# Designing a minibinder for a Bacteroidota outer membrane beta-barrel

The target is an outer membrane protein beta-barrel domain-containing protein from Bacteroidota; the sequence here may be one domain of it. Its site lies mostly on strands rich in aromatic and aliphatic residues, with neighboring loops at the edge.

Target sequence: MKKTLILLIIALSSNLAEAQFIKEKSINAQIGYGLSAPNNSIDKIVNDGFFAQGELILKVKTWIEFRPYAGFILTSSNGKDLNDNPTDEKAESEAFLLGGKARVRAPIPWVTPYIEIGIGTSIGKFETLTVFDNIEKSGIIYHIPLSFGLELGKNNNVDLGFAYYLQPSIEQYAGAFAVGITFPLNNKK

Starting binder, 65 residues with two helices at the interface: SEEKKKKREEIIKLAIKVFLLFLILIVIFDFGGGSEESKKEMEKLMKEMFFDIHKIYELVKELAQ

Computed backbone of the complex, before any changes:
Amino acid sequence: MKKTLILLIIALSSNLAEAQFIKEKSINAQIGYGLSAPNNSIDKIVNDGFFAQGELILKVKTWIEFRPYAGFILTSSNGKDLNDNPTDEKAESEAFLLGGKARVRAPIPWVTPYIEIGIGTSIGKFETLTVFDNIEKSGIIYHIPLSFGLELGKNNNVDLGFAYYLQPSIEQYAGAFAVGITFPLNNKK
Amino acid sequence: SEEKKKKREEIIKLAIKVFLLFLILIVIFDFGGGSEESKKEMEKLMKEMFFDIHKIYELVKELAQ
């Protein structure tokens, strides 16, 4: 009981300290073209489908944000490689994506470029079938998101970006080209 | 070393290609007419860019070893 109370106090103190560094909060919603490919394959393959993601934007400074996210990706093979040649190789994902990212941005009026890196988990079903790997997994895996793109508009509220999610445990990587809209959460009178 | 120099040069070349592909995608996306041929070309460019980004990652990983 005393150890549990001590752990709770530590957790609450950590949350309060973290909240003191956040200047503004916003929400972003994205949809896009989902992508996945095997780390190693004979044929050059990229499987494709759907991507959607929501992000909570926690501004620390004008040039750096912390962005927890929850998303979904669905990709499937169409039986062809990048050159439209038939292939049996595939790298499919059907997964929820959960994690956190740091975005470093150059706040230029109307066009703000950015890069992102983070860590998270993918929860779902995965298949990596190549000459080198035959992996079929349902469950939870870790991923490393790496992204870049542009924030557009007077309020930098439109996002065009390319996301990349490393998934080493299944010898596959996922990603998306996505469009998003940012909505502010701060209501000051 | 000469081997590391070649890897860095390849990374820079791929990074330039990815940057140019991204600019092309933004232009096409903004002016896309919705034709079936235009959509297929965009999908191919997105897939090619996706493949090249992973190649950059693998080269960086090799340099860090």

Nothing here is measured: the structures are computed, and every statement about binding is inferred from them. Each design in this ranked series mutates the working design, the best so far, and is compared with it. Mutations are always in the binder, and the residues it contacts are always the target's.

## The strand face

Problem 1. Phe22 rests on Phe148, Gly149, Leu150 and Phe177, and Ile53 on Phe148, Phe162 and Tyr164. What do Phe22Met and Ile53Thr do?

Solution. The pair is predicted to be harmless, making little difference, and the start remains the working design. Met22 has no stable contact and Thr53 loses Phe148. The contacts do not explain this tolerance.

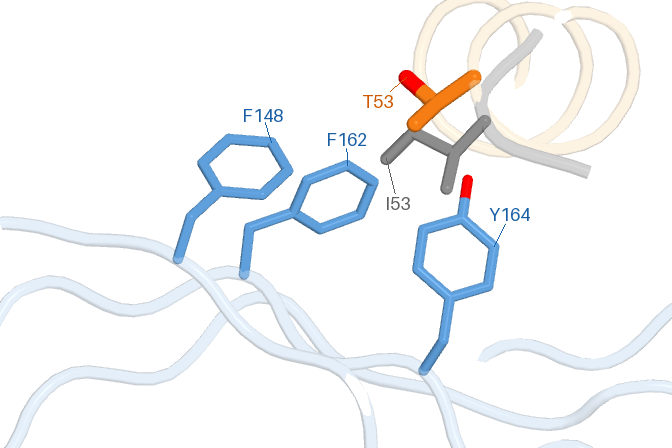
Ile53Thr beside target Phe148, Phe162 and Tyr164, with the old side chain gray, the new one orange and target residues blue. These views use one predicted model apiece and draw its polar contacts as dashes; the text follows the consensus of the predictions, so the two can differ.

Problem 2. Asp30, in helix 1, has no lasting contact with the target. What follows from Asp30Phe?

Solution. It is predicted to be very helpful and enters the working design. Phe30 lies against Leu152 and Leu160. Probably the ring extends the hydrophobic interface over leucines that a carboxylate suits poorly.

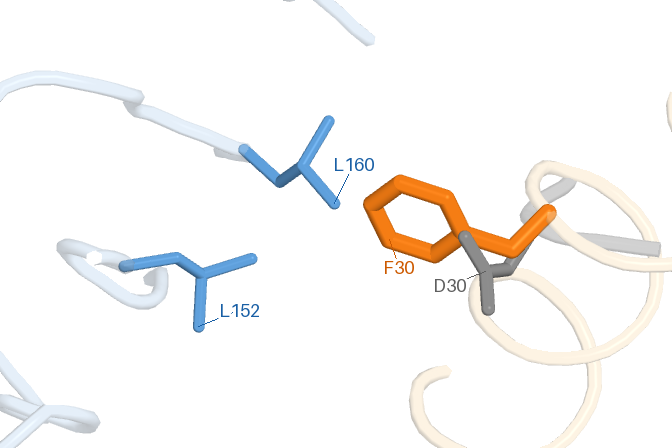
Asp30Phe with target Leu152 and Leu160.

Problem 3. In helix 2, Glu43 touches Tyr33 near the like-charged Asp48, and Ile53 meets Phe148, Phe162 and Tyr164. How do Glu43Arg and Ile53Met fare?

Solution. Together they are predicted to be harmful and are dropped. Arg43 keeps Tyr33 and removes the like-charge pairing, while Met53 loses Phe162. Poorer packing may be responsible, but neither mutation is isolated.

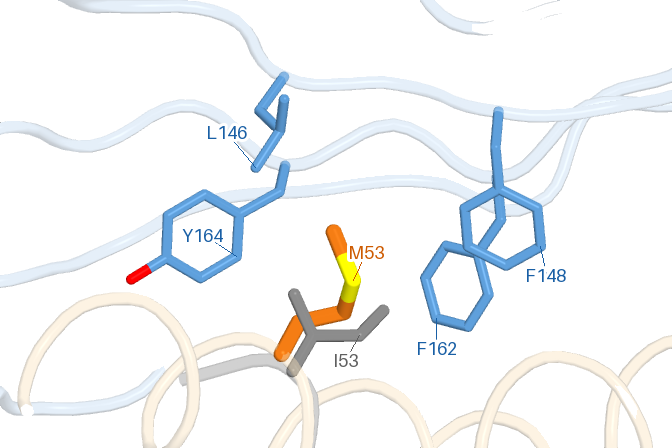
Ile53Met among target Leu146, Phe148, Phe162 and Tyr164.

Problem 4. Phe22 covers the strands around Phe148 and Phe177; Lys47 touches Val46 and Leu82 and forms a salt bridge with Asp48. What about Phe22Asn with Lys47Leu?

Solution. The predicted effect is harmful. The binder shifts, Asn22 only grazes the strands, and Leu47 retains just Val46. Since design 1 tolerates losing Phe22's contacts, the missing salt bridge is a plausible, unproven cause.

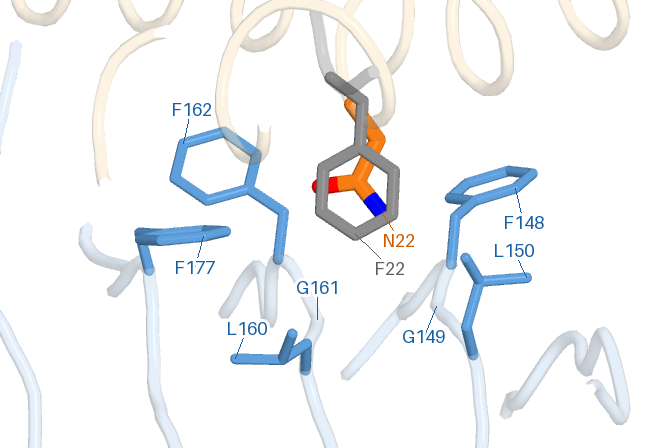
Phe22Asn with target residues including Phe148, Leu150 and Phe177.

Problem 5. Leu25 leans on Phe177, and Ile53 on Phe148, Phe162 and Tyr164. What comes of Leu25Lys and Ile53Val?

Solution. They are predicted to be very harmful. Lys25 holds no contact, Val53 loses Phe148, and the binder's Phe29 and Phe30 each lose a leucine partner. Thr53 gives up Phe148 harmlessly in design 1, so suspicion falls on placing a charge against the hydrophobic strands.

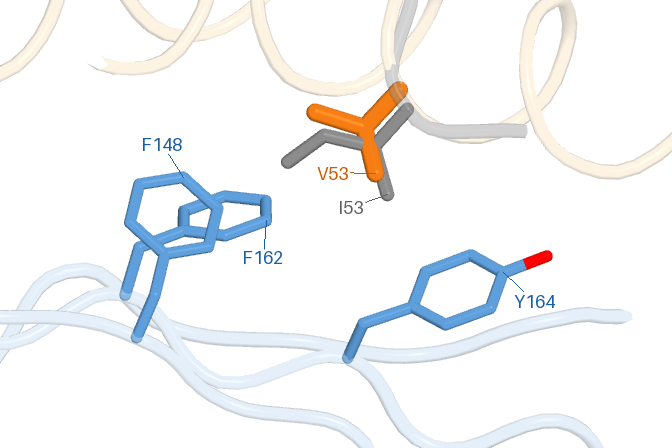
Ile53Val beside target Phe148, Phe162 and Tyr164.

Problem 6. Phe30 contacts Leu152 and Leu160, while Tyr57, at the opposite end of the interface, contacts Leu166. What do Phe30Leu and Tyr57Phe change?

Solution. This combination is predicted to be very harmful. Phe57 adds Leu146, but Leu30 engages neither leucine, and the binder's His54 loses its hydrogen bond to Tyr164. Leucine may lack the reach needed at position 30, consistent with design 2.

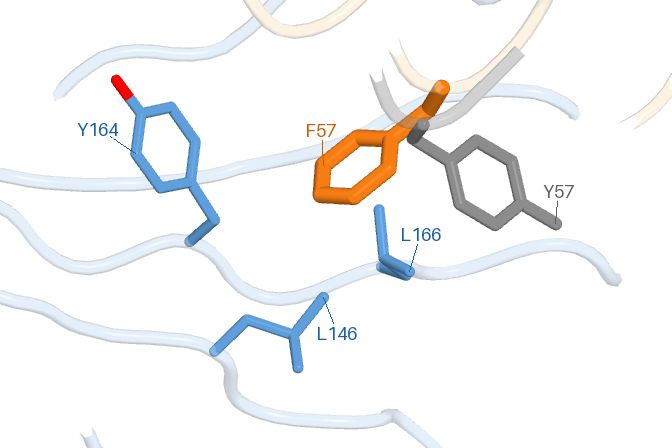
Tyr57Phe with target Leu146, Tyr164 and Leu166.

## The aromatic cluster and its flanks

Problem 7. Phe51 touches Lys44; His54 touches Asn39 and Tyr173 and hydrogen-bonds to Tyr164. How do Phe51Tyr and His54Ser fare?

Solution. A very harmful effect is predicted. Tyr51 adds Val46 and Leu82, but Ser54 keeps only Tyr173, and helix 1 loses some strand contacts. Serine is probably too short to replace histidine's hydrogen bond, although either mutation could contribute.

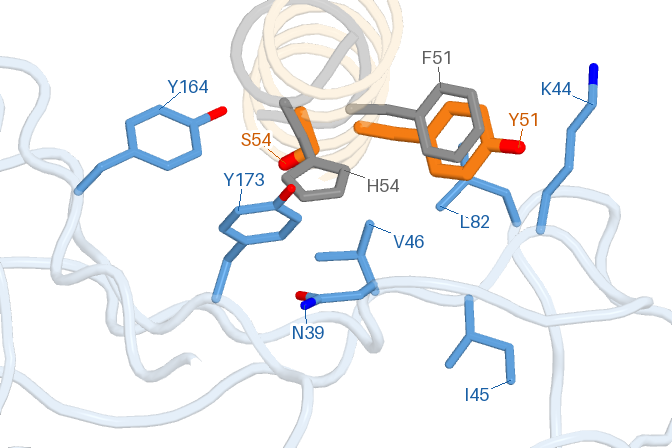
His54Ser and Phe51Tyr with target residues including Asn39, Lys44, Tyr164 and Tyr173.

Problem 8. Phe50, in helix 2, nestles among Leu35, Ser36, Ala37, Val46, Phe162, Tyr173, Ala174 and Gly175. What does Phe50Arg do?

Solution. On its own, it is predicted to be very harmful. The binder sits differently, with Arg50 hydrogen-bonding to Tyr33 and forming a salt bridge with Asp48. These bonds apparently cannot replace a ring lying over small residues between larger hydrophobic ones.

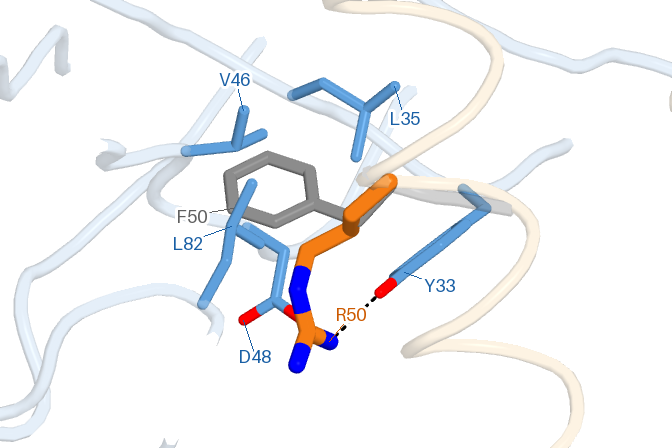
Phe50Arg near target Tyr33, Leu35 and Asp48, with the old binder laid onto the new pose.

Problem 9. Phe29, in helix 1, lies on Leu160 and Val179. What happens with Phe29Leu?

Solution. The swap is predicted to be harmless but offers no gain, so Phe29 stays. Leu29 keeps Leu160 and trades Val179 for Phe177, suggesting that another hydrophobic side chain can serve here.

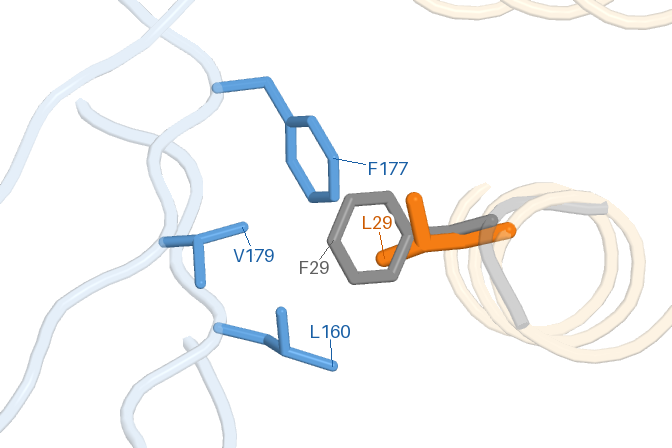
Phe29Leu with target Leu160, Phe177 and Val179.

Problem 10. Ile26 meets Leu150 and Leu160, and Phe51 meets Lys44. What results from Ile26Arg and Phe51Val?

Solution. The two are predicted to be harmful. The binder shifts, Arg26 finds no stable partner, and Val51 only brushes Ile45, Val46 and Tyr173. Binder residues Val18 and Phe22 both leave Phe148, so disturbed packing along helix 1 may contribute.

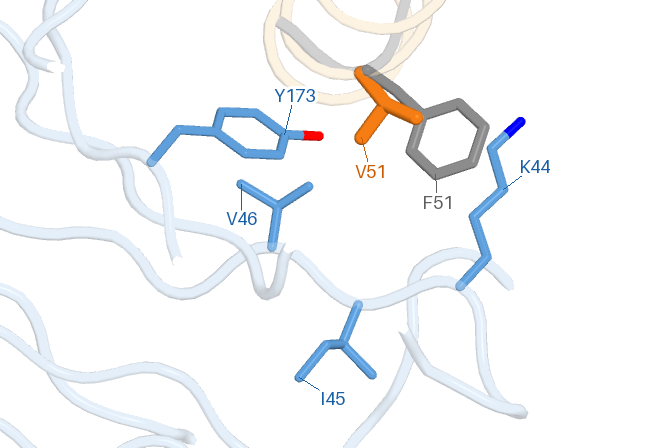
Phe51Val with target Lys44, Ile45, Val46 and Tyr173.

Problem 11. Phe51 touches the loop at Lys44, and Ile53 sits on Phe148, Phe162 and Tyr164. What about Phe51Lys with Ile53Trp?

Solution. The pair is predicted to be helpful, and both join the working design. Trp53 keeps those aromatic partners and hydrogen-bonds to the backbone of Leu146, while Lys51 lies against Val46 and Leu82. The indole offers a donor that isoleucine lacks, and lysine may suit the loop edge, but the credit cannot be divided.

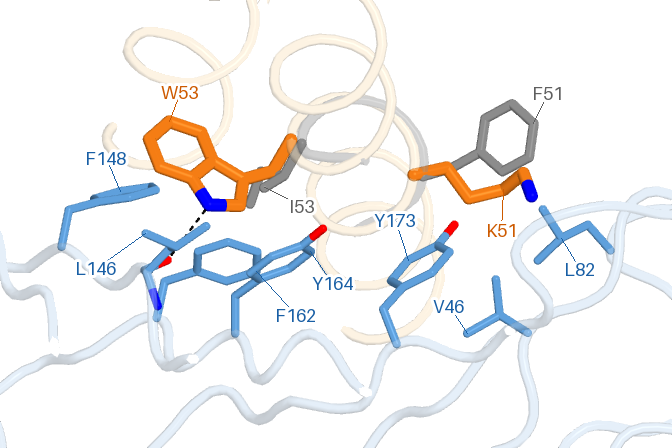
Ile53Trp and Phe51Lys with target residues including Val46, Leu82, Leu146 and Phe148.

## The loop edge and adjoining strands

Problem 12. Lys47 touches Tyr33, Leu35, Val46 and Leu82 and pairs with Asp48. What does Lys47Phe do?

Solution. This mutation is predicted to be harmful. Phe47 contacts Lys44, Val46 and Leu82, but the salt bridge disappears, and the binder's Phe50 loses Ser36 and Ala37. Lysine probably fits because it supplies both a hydrocarbon stem and a positive tip.

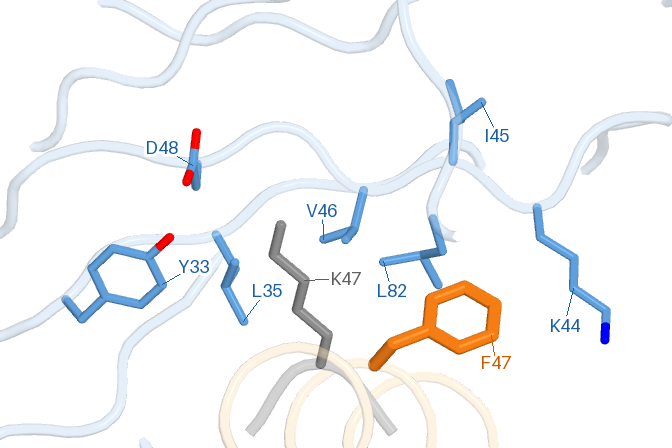
Lys47Phe with target residues including Lys44, Val46, Asp48 and Leu82.

Problem 13. Phe29 rests on Leu160 and Val179, and Phe50 sits between Leu35, Phe162 and Tyr173. How do Phe29Asn and Phe50His fare?

Solution. They are predicted to be very harmful. The binder adopts another pose, with Asn29 disengaged and His50 hydrogen-bonding to Tyr33 near Asp48. The resemblance to Arg50 suggests that polar residues suit position 50 poorly, though Asn29 may add to the cost.

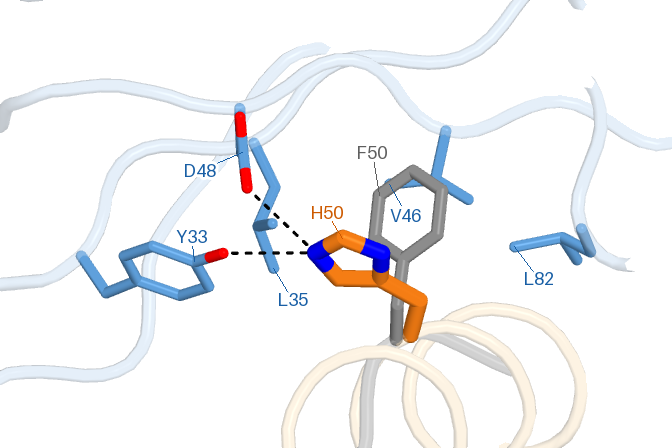
Phe50His near target Tyr33, Val46 and Asp48, with the old binder laid onto the new pose.

Problem 14. Met46 contacts Tyr33 and Phe177, and Tyr57 contacts Leu166. What follows from Met46Ile and Tyr57Glu?

Solution. The outcome is predicted to be harmful. Ile46 adds Leu35 and Phe162, and Glu57 still touches Leu166, so the contacts offer no clear explanation. A carboxylate beside leucine may be unfavorable.

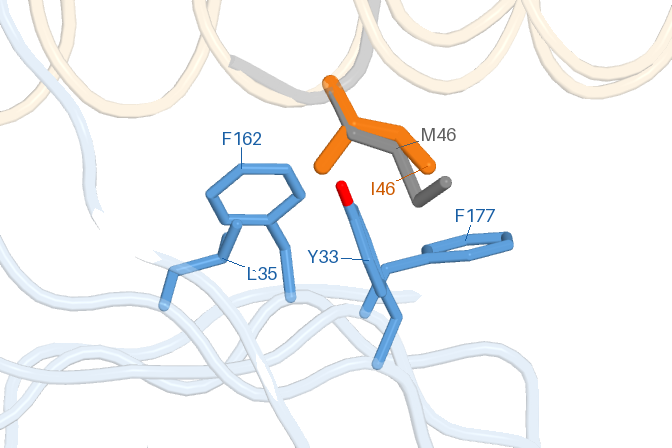
Met46Ile with target Tyr33, Leu35, Phe162 and Phe177.

Problem 15. Glu36 has no regular target partner, while Glu43 touches Tyr33 near Asp48. What do Glu36Lys and Glu43Lys do?

Solution. Reversing both charges is predicted to be harmless, and the working design stands. Lys36 remains unengaged and Lys43 keeps Tyr33. Repulsion from Asp48 therefore seems to matter little.

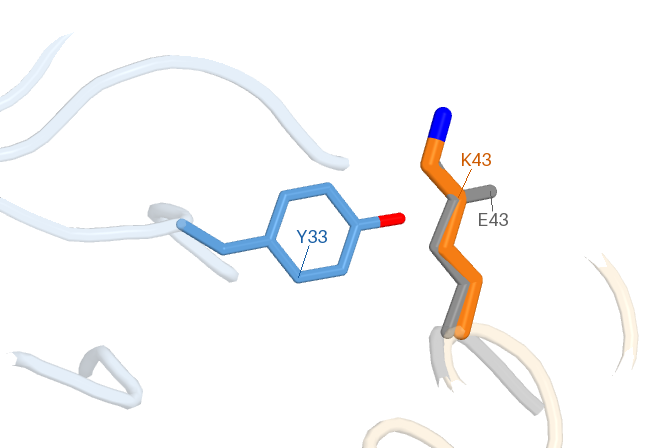
Glu43Lys beside target Tyr33.

Problem 16. Phe22 covers Phe148, Gly149, Leu150 and Phe177. What happens with Phe22Trp?

Solution. The predicted effect is neutral, so Phe22 stays. Trp22 keeps all those partners except Phe177. As with methionine, the position appears tolerant of a different large hydrophobic residue.

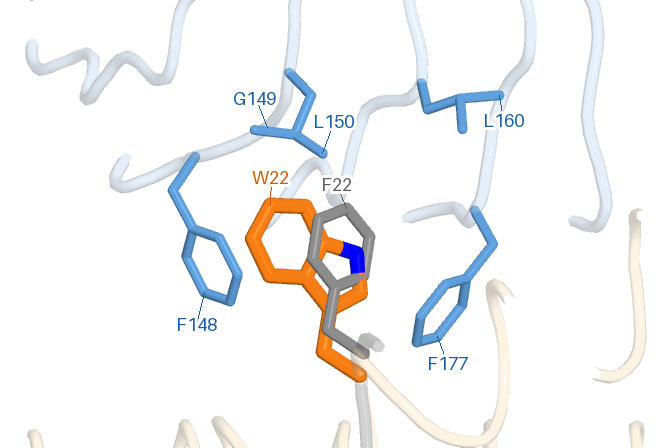
Phe22Trp with target residues including Phe148, Gly149, Leu150 and Phe177.

Problem 17. Ile26 now touches only Leu160, and Met46 touches Tyr33 and Phe177. What comes of Ile26Asp and Met46Val?

Solution. Predicted to be harmless but no better, the pair is not kept. Asp26 still meets Leu160, and Val46 adds Leu35. Position 26 may tolerate some charges, or the two effects may offset each other.

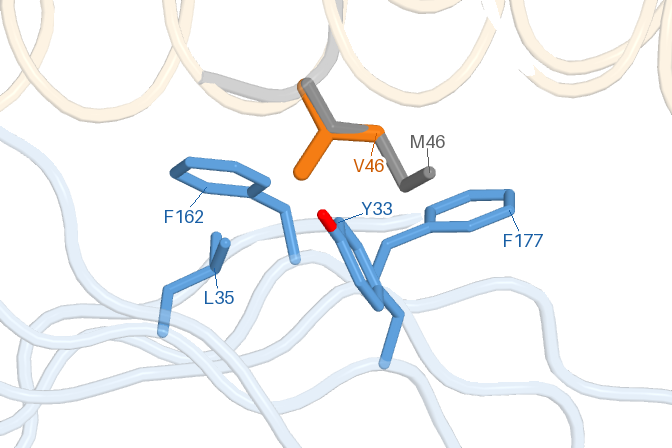
Met46Val with target Tyr33, Leu35, Phe162 and Phe177.

Problem 18. Glu43 lies against Tyr33, and Phe50 occupies the hollow around Ala37 and Gly175. How do Glu43Arg and Phe50Asn fare?

Solution. The combination is predicted to be very harmful. The binder cannot be placed reliably, so its new contacts are unknown. Given design 8, losing the Phe50 ring is the likelier cause, although Arg43 is never tested alone.

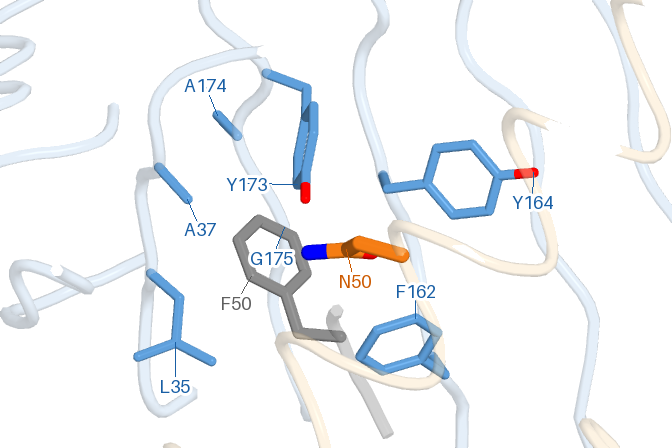
Phe50Asn with target residues including Leu35, Ala37, Phe162 and Tyr173.

## The whole interface

The best overall is design 11, which carries Asp30Phe, Phe51Lys and Ile53Trp. Together these are predicted to be very helpful relative to the start, and the interface is modelled with confidence.

Final sequence: SEEKKKKREEIIKLAIKVFLLFLILIVIFFFGGGSEESKKEMEKLMKEMFKDWHKIYELVKELAQ

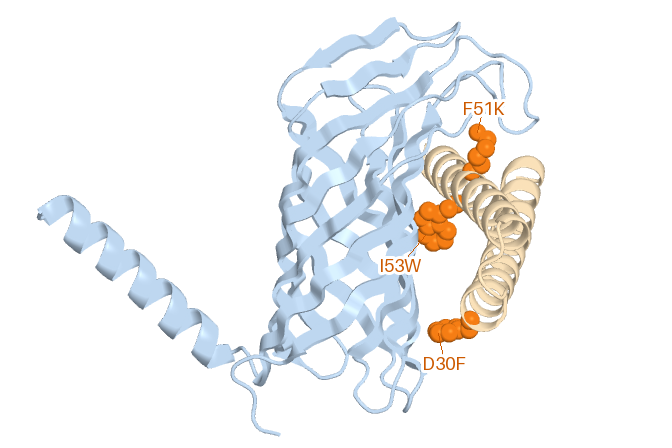
The final complex, with the target pale blue, the binder pale orange and side chains that differ from the start as orange spheres.

The predictions favor a binder anchored by two phenylalanines: Phe50 in the hollow between target Leu35, Phe162 and Tyr173, and Phe30 on target Leu152 and Leu160. They also favor Lys47, paired with target Asp48. Single mutations support each of these choices.

Paired mutations give less direct support for hydrophobic Leu25, for Trp53 together with Lys51, for His54 with its hydrogen bond to target Tyr164, and for keeping Tyr57. Binder positions 22 and 29 accept other sizable hydrophobic residues, and 36 and 43 accept lysine as well as glutamate.

The predictions disfavor polar or charged residues at binder position 50, giving up the salt bridge at 47 and, less certainly, a charge at 25 or a smaller hydrophobic side chain at 30.